Engineer: How does a binder fit a surface where greasy side chains sit among both positive and negative charges? That is the problem on this 5'-nucleotidase from a Planctomycetota bacterium.

The target sequence is MTEILGLDIGRVIIAGDSGPADTHFFTGDHLRTPPMDGALECIRRLVKDRFGENVHLISKCHSRIARRTREWLAHMQFTETTGIPEDRWHFCKERPDKGPLCKALGITHFVDDRLDNLRHASEAGVGHLYWFKPDGDSPEDAPEHQRVNSWAELVSTLIA

The starting 68-residue minibinder is PPEEFTEEEMLELLFRYFYRRLKARGNPTAAAIAGMSLSEFLNNSDLKRDFYDFLMEIDVDEILAAAA

The predicted pose of the binder on its target:
Amino acid sequence: MTEILGLDIGRVIIAGDSGPADTHFFTGDHLRTPPMDGALECIRRLVKDRFGENVHLISKCHSRIARRTREWLAHMQFTETTGIPEDRWHFCKERPDKGPLCKALGITHFVDDRLDNLRHASEAGVGHLYWFKPDGDSPEDAPEHQRVNSWAELVSTLIA
Amino acid sequence: PPEEFTEEEMLELLFRYFYRRLKARGNPTAAAIAGMSLSEFLNNSDLKRDFYDFLMEIDVDEILAAAA
């Protein structure tokens, strides 16, 4: 069947845990917030080598943050670099909005740094879950998932 | 008169509201961060993702109005 990749944006594509300015995106000049190490290059490889145009960005946030995120993606020339056009960028405001959106888009592979989001995606029928840079142990009651600590590891997992 | 917050002042304000929200909701992590400076908190990886999610969801204008 068609493989469709869903990617969280915050702390997956936009750096959230790097350097002394973990919160720089929210309070500083957000256009200077770096991408997560390797993200843009690795997404381009996933588009080229496995998923083609079937890659969607999925972020839950206030409309103010959605606007900042769109500005950041444009500033980074995200579409030109990765091949993912703006009509694949989805912003929703309420948890567990990622589940219904994953189902509506037919997401088969979902990457997120929050286990709760993976659980909602699993409940919506997503079969391949990736916990990006896990911040704790995987609970025994978590849906089946793979733990990946970097974009390099995620790409190696997805296009081995 | 117009008020401007520096980045650090804005983040301090948002951290105080994050703490108040956790405490008001009875979240046990409120006790874990009580008395922490912002700097001490940002070095605590257990809670940074919760704060990041709070920042993703807030209406800054509402918080600034409450701080006035």
């Amino acid at each position: 069947m068609t493989e469709i990749l869903g990617l969280d944006i915050g702390r997956v594509i936009i750096a959230g845990d790097s350097g002394p300015a973990d919160t720089h995106f929210f309070t500083g000049d957000h256009l200077r917030t770096p991408p997560m190490d390797g993200a843009l290059e690795c997404i381009r490889r996933l588009v080229k080598d496995r998923f083609g145009e079937n890659v969607h960005l999925i972020s839950k946030c206030h409309s103010r943050i959605a606007r900042r995120t769109r500005e950041w993606l444009a500033h980074m020339q995200f579409t030109e670099t990765t091949g993912i056009p703006e009509d694949r960028w989805h912003f929703c405001k309420e948890r567990p909005d990622k589940g219904p959106l994953c189902k509506a888009l037919g997401i088969t592979h979902f990457v997120d740094d929050r286990l709760d989001n993976l659980r909602h995606a699993s409940e919506a029928g997503v079969g391949h879950l990736y916990w990006f840079k896990p911040d704790g142990d995987s609970p025994e009651d978590a849906p089946e998932h793979q733990r990946v600590n970097s974009w390099a590891e995620l790409v190696s997992t997805l296009i081995a | 008169p117009p008020e401007e917050f520096t980045e650090e002042e804005m983040l301090e304000l948002l951290f105080r509201y994050f703490y108040r929200r956790l405490k008001a909701r009875g979240n046990p992590t409120a006790a874990a961060i009580a008395g922490m400076s912002l700097s001490e908190f940002l070095n605590n990886s257990d809670l940074k993702r919760d704060f990041y999610d709070f920042l993703m969801e807030i209406d800054v204008d509402e918080i600034l109005a409450a701080a006035a």

Analyst: Its fourth helix lies along that surface, supported by its first. All structures and binding effects here are computed, not measured. I mark the target's residues as such; the rest are the binder's. The parent sequence is the best design so far, and changes only when a mutant beats it.

Engineer: Does the Y52I, M56W, E57D mutant have less predicted affinity than the start?

Analyst: No, it is predicted to hold more. In the fourth helix, W56 keeps methionine's contacts with target F26 and I65 and adds target G10 and F25, plausibly filling that hydrophobic patch better. I52 stays against target F26, while D57 forms a salt bridge with target R114 instead of R95. No single substitution can take the credit, and all three enter the parent sequence.

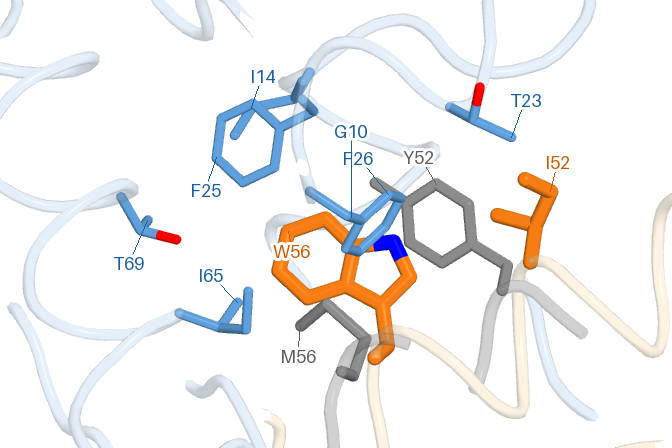
M56W and Y52I near target F25, F26 and I65, with old side chains gray, new ones orange and target residues blue. The close-ups each come from a single predicted structure, whose polar contacts are dashed; the discussion ignores those that don't recur across predictions.

Engineer: Is E7D, L14Q, I52R expected to keep, gain or lose binding?

Analyst: It is likely to lose a great deal. R52 gives up target F26 and brings a positive charge near target R11, probably a poor exchange. D7 gains salt bridges with target R64 and R68, but M10 and L11 leave target T27.

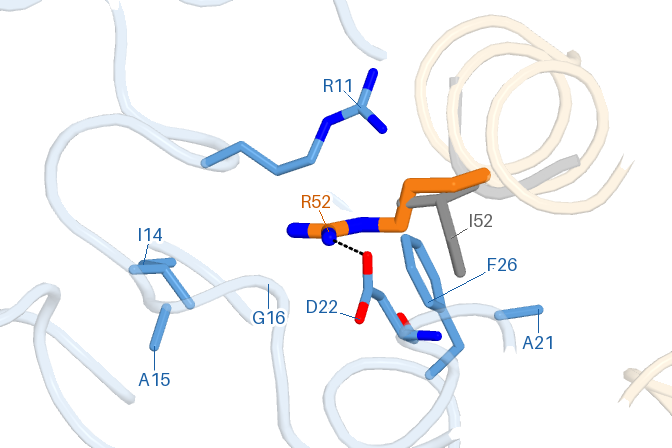
I52R beside target R11, D22 and F26.

Engineer: Imagine the parent sequence with only D53Q and D59L. How would affinity compare?

Analyst: Predicted affinity is far lower. In the parent sequence, D53 lies against target R114 and the loop residue D59 against target H62. Removing two acids near this basic region may matter, but the mutant cannot be placed reliably.

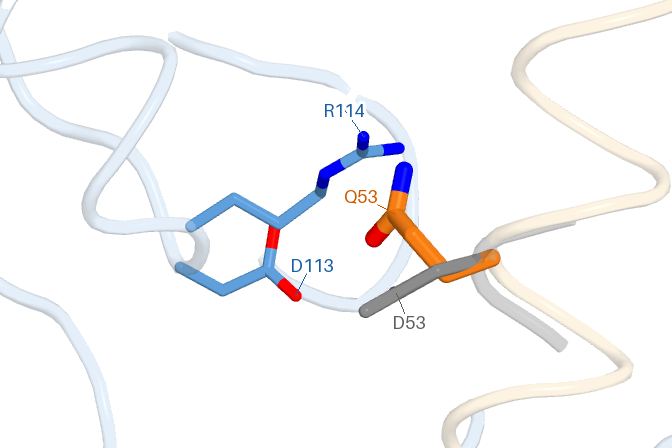
D53Q laid onto the earlier design's pose, near target D113 and R114.

Engineer: Does E7Q, M10W, D59S retain less affinity?

Analyst: Yes, much less, by prediction. Q7 and W10 still meet target T27, but position 7 loses its hydrogen bond to target H24. S59 lets go of target H62, and nearby D61 loses its salt bridge with target R64, suggesting that the loop helps position the fifth helix.

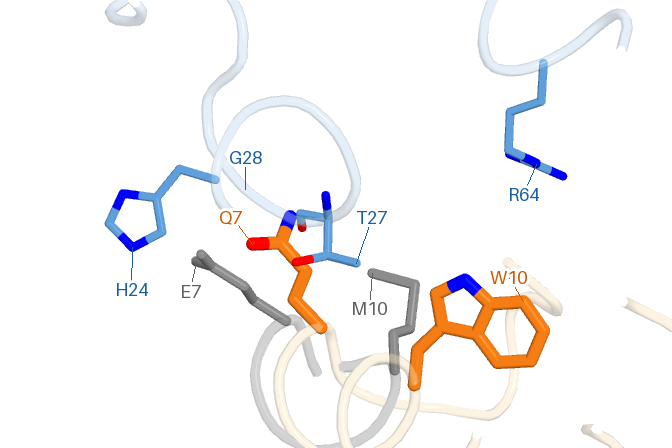
E7Q and M10W near target H24, T27 and G28.

Engineer: Should L55Y with I58Y keep, gain or lose binding?

Analyst: A large loss is expected. L55 rests on target F26, while I58 only grazes target H62. Tyrosine may be too bulky at 55, though there is no dependable bound structure to confirm that.

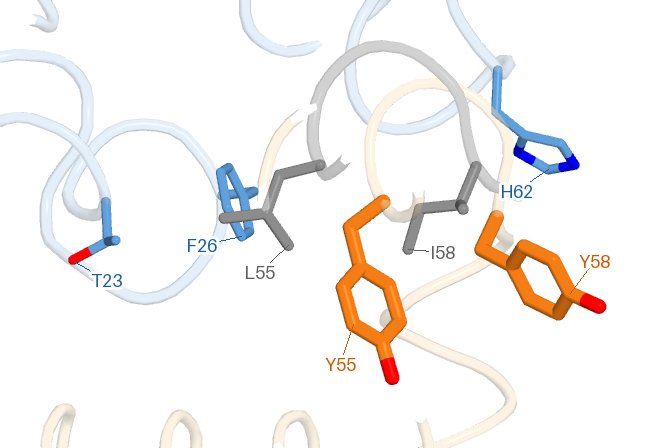
L55Y and I58Y near target T23, F26 and H62.

Engineer: Suppose the substitutions are R49I, D59T and D61Q. Where does affinity stand?

Analyst: It is computed to be far lower, with the binding geometry uncertain. Isoleucine cannot reproduce R49's salt bridges to target D113 and D135, or its hydrogen bonds to the target backbone at D113 and K133. D61Q also removes the charge that pairs with target R64.

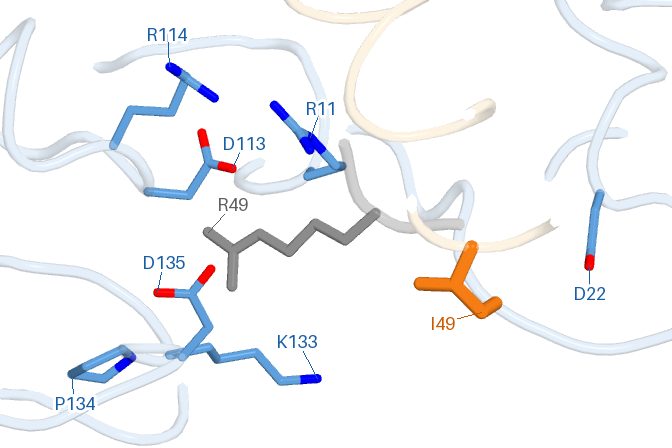
R49I among target D113, K133 and D135.

Engineer: Does K48N, L55I, W56M hold less affinity than the parent sequence?

Analyst: Yes, far less is predicted. It removes the lysine that pairs with target D22 and reshapes two side chains covering target F26. The new contacts are too uncertain to say which matters most.

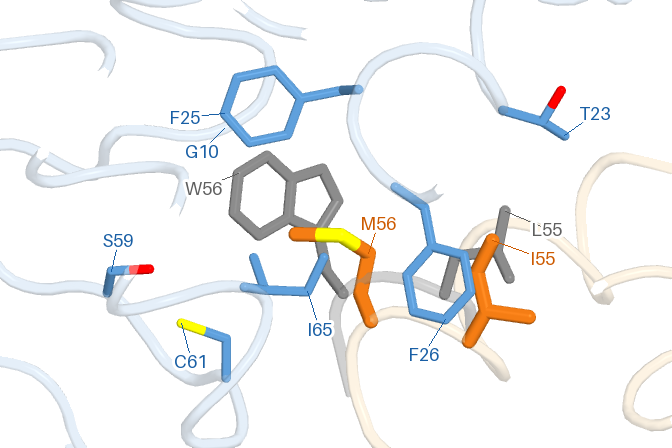
W56M and L55I around target F25, F26 and I65.

Engineer: What is expected of M10F with L14F?

Analyst: It is likely to lose binding. In the first helix, F14 sits closer to target T27 than leucine does, but F10 nearly loses methionine's contact there. The rings appear to shift the contact without improving it.

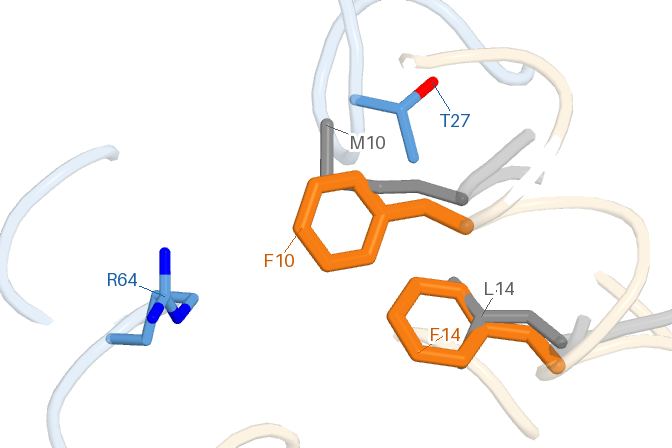
M10F and L14F near target T27 and R64.

Engineer: Picture a mutant differing only by E7Q and D53P. How does it compare?

Analyst: Its modelled affinity is lower. Q7 preserves glutamate's contacts here, whereas P53 touches target R11 instead of R114, and K48 loses its salt bridge to target D22. Proline lacks a backbone hydrogen-bond donor, so it may distort the fourth helix.

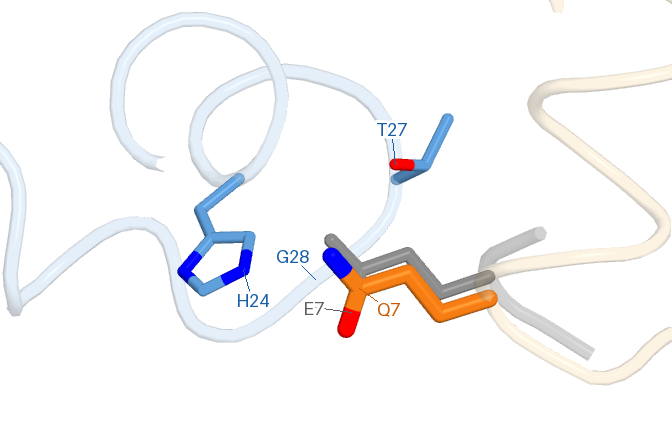
E7Q beside target H24, T27 and G28.

Engineer: Does M10F with L55Y retain less affinity?

Analyst: Yes, it is predicted to retain much less, and no trustworthy placement emerges. Aromatic rings replace the flexible side chains on target T27 and F26. Both substitutions appear in earlier losing mutants, but neither is isolated.

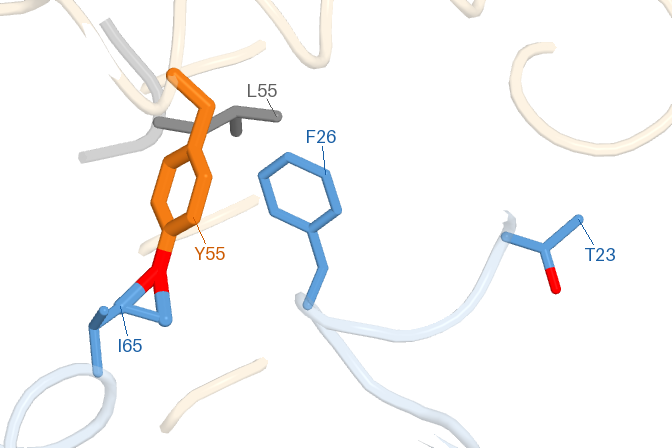
L55Y near target T23, F26 and I65.

Engineer: Would E7D with F51M keep, gain or lose binding?

Analyst: It is likely to lose heavily. The shorter D7 misses the hydrogen bond to target H24, and M51 loses phenylalanine's light touch on target T23. R49, though unchanged, loses its salt bridges to target D113 and D135, which may be the greater cost.

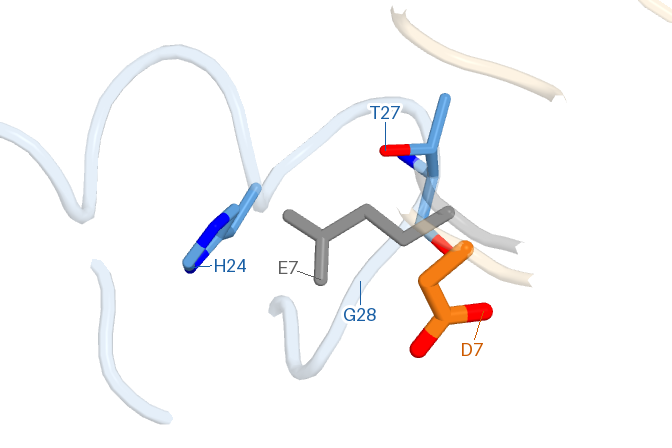
E7D beside target H24, T27 and G28.

Engineer: Imagine E7L, K48I and R49M together. How would affinity compare?

Analyst: It is predicted to be far lower. These hydrophobic side chains cannot replace the hydrogen bond to target H24 or the salt bridges to target D22, D113 and D135. Where they would sit instead is unresolved.

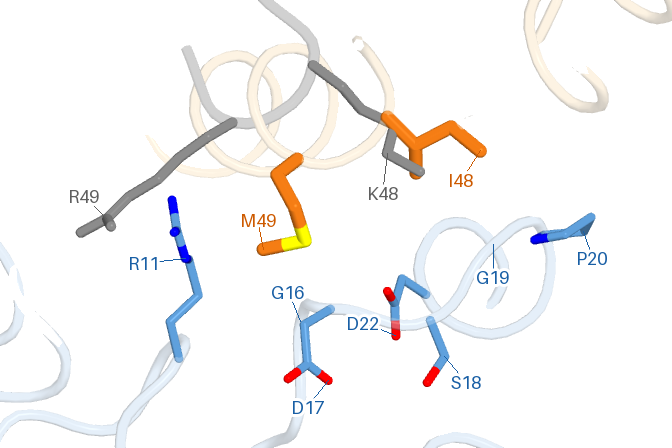
R49M and K48I near target R11, G19 and D22.

Engineer: Does L11I, T29R, W56M retain less affinity?

Analyst: Yes, computed affinity drops sharply. M56 still reaches target F26 and I65 but lacks tryptophan's contacts with target G10 and F25, supporting the idea that this patch suits a broad ring. I11 also loses target T23, while position 29 stays off the interface.

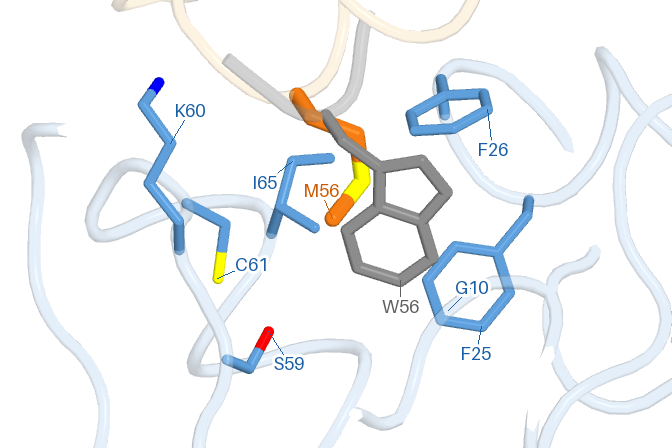
W56M among target G10, F25, F26 and I65.

Engineer: Is M10Y with R49D expected to keep, gain or lose binding?

Analyst: A large loss is likely. Y10 keeps the contact with target T27. D49 pairs with target R11, but forfeits arginine's salt bridges and faces the like charge of target D135. The site's acids seem to matter more here than its arginine.

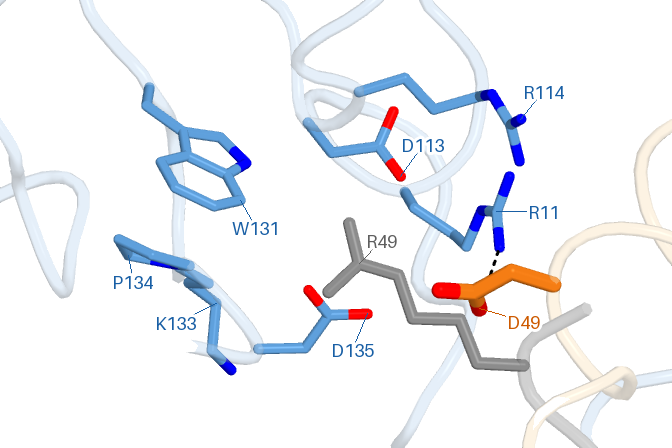
R49D among target R11, D113 and D135.

Engineer: Suppose only S37T and K48R change. How does affinity compare?

Analyst: Predicted affinity is higher, and both substitutions join the parent sequence. R48 lies against target G19 and P20, replacing lysine's hydrogen bond to target G19 and salt bridge to target D22. Its flat guanidinium group may suit that surface. The loop position 37 has no lasting target contact before or after, but could contribute indirectly.

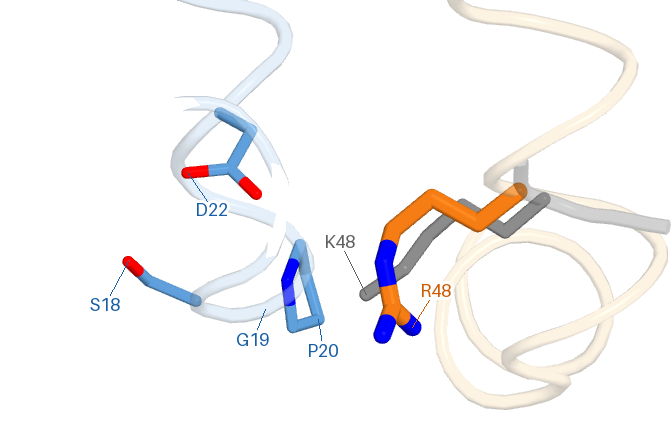
K48R near target G19, P20 and D22.

Engineer: Does L11I with D59E retain less affinity than this new parent sequence?

Analyst: Yes, less is predicted. Yet I11 keeps target T23 and T27, and E59 adds a hydrogen bond to its existing partner, target H62. The contacts do not explain the loss.

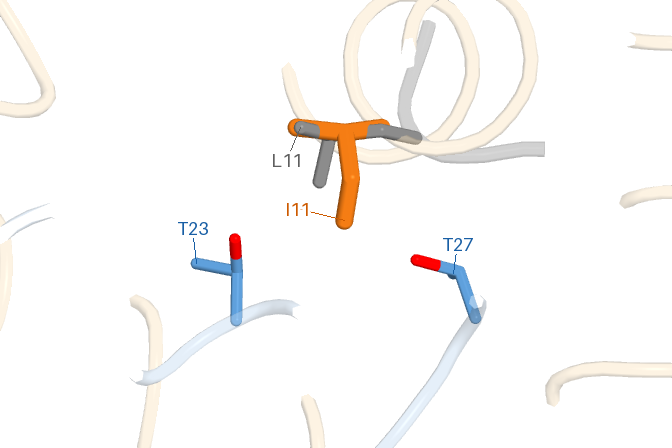
L11I beside target T23 and T27.

Engineer: Should E9Q with I52V keep, gain or lose binding?

Analyst: It is likely to keep it, so the parent sequence stays. Position 9 does not engage the target. V52 trades target D22 and T23 for R11 but still touches target F26, so a smaller branched side chain appears sufficient.

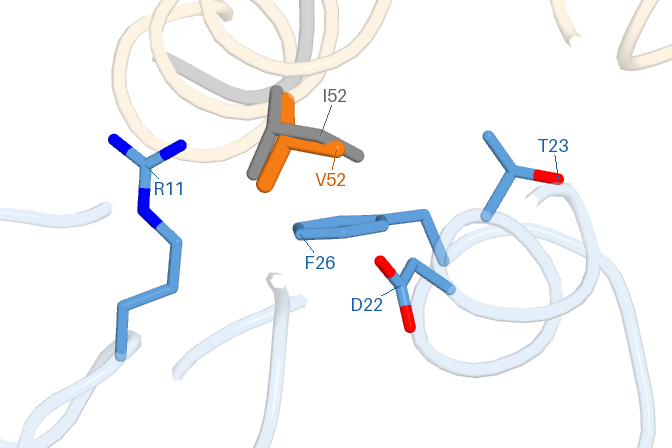
I52V near target R11, D22, T23 and F26.

Engineer: Imagine R49P, D61N and L64F. What happens to affinity?

Analyst: It is modelled as lower. P49 replaces arginine's polar network with a backbone hydrogen bond to target R11, and N61 releases target R64. Those lost salt bridges are a plausible cause, since position 64 stays clear of the target.

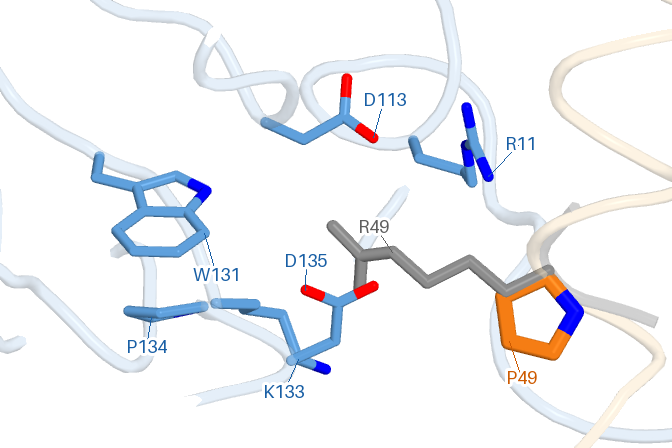
R49P near target R11, D113 and D135.

Engineer: Does E7D, M10R, L55F retain less affinity?

Analyst: Yes, far less is expected. R10 gains a hydrogen bond to the backbone of target T27 and F55 stays on target F26, but D7 only brushes target T27 and G28. R49, I52 and D53 lose contacts with target K133, T23 and R114 respectively, suggesting that the fourth helix sits less well.

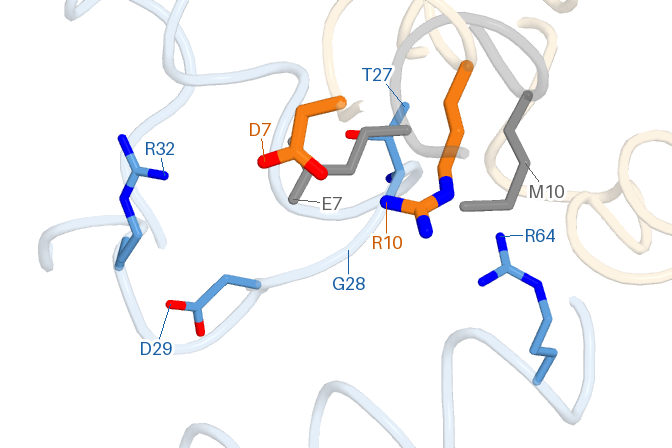
E7D and M10R near target T27, G28 and D29.

Engineer: Which design is best overall?

Analyst: The one carrying S37T, K48R, Y52I, M56W and E57D. It is predicted to bind far better than the start, with a confidently modelled interface.

Its sequence is PPEEFTEEEMLELLFRYFYRRLKARGNPTAAAIAGMTLSEFLNNSDLRRDFIDFLWDIDVDEILAAAA

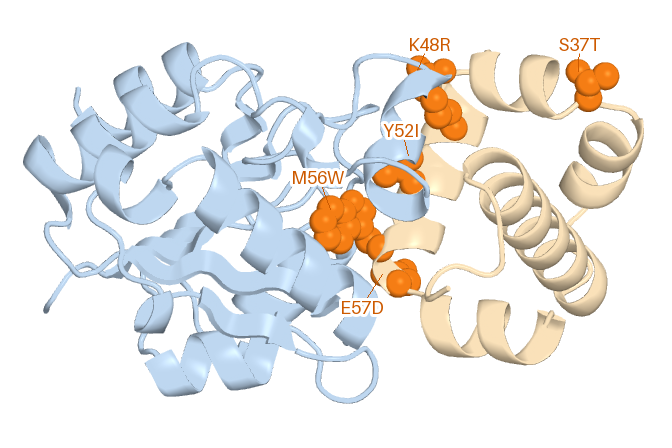
The final complex, with the target pale blue, the binder pale orange and side chains that differ from the start as orange spheres.

Engineer: So what does this target want from a binder?

Analyst: Substitutions come in groups here, so individual preferences are inferences. The predictions favor a fourth helix that surrounds target F26 with tryptophan at 56, leucine at 55 and isoleucine or valine at 52. They favor arginine at 49 for target D113 and D135, and arginine at 48 against target G19 and P20. Aspartates at 53, 57, 59 and 61 suit the region of target R11, R114, H62 and R64, while E7, M10 and L11 hold the edge around target T27.

The predictions disfavor mutants that remove or reverse the charge at 49, put arginine at 52, shrink 56 to methionine or shorten 7 to aspartate. They also argue against aromatic rings at 10 or 55, and against proline in the fourth helix.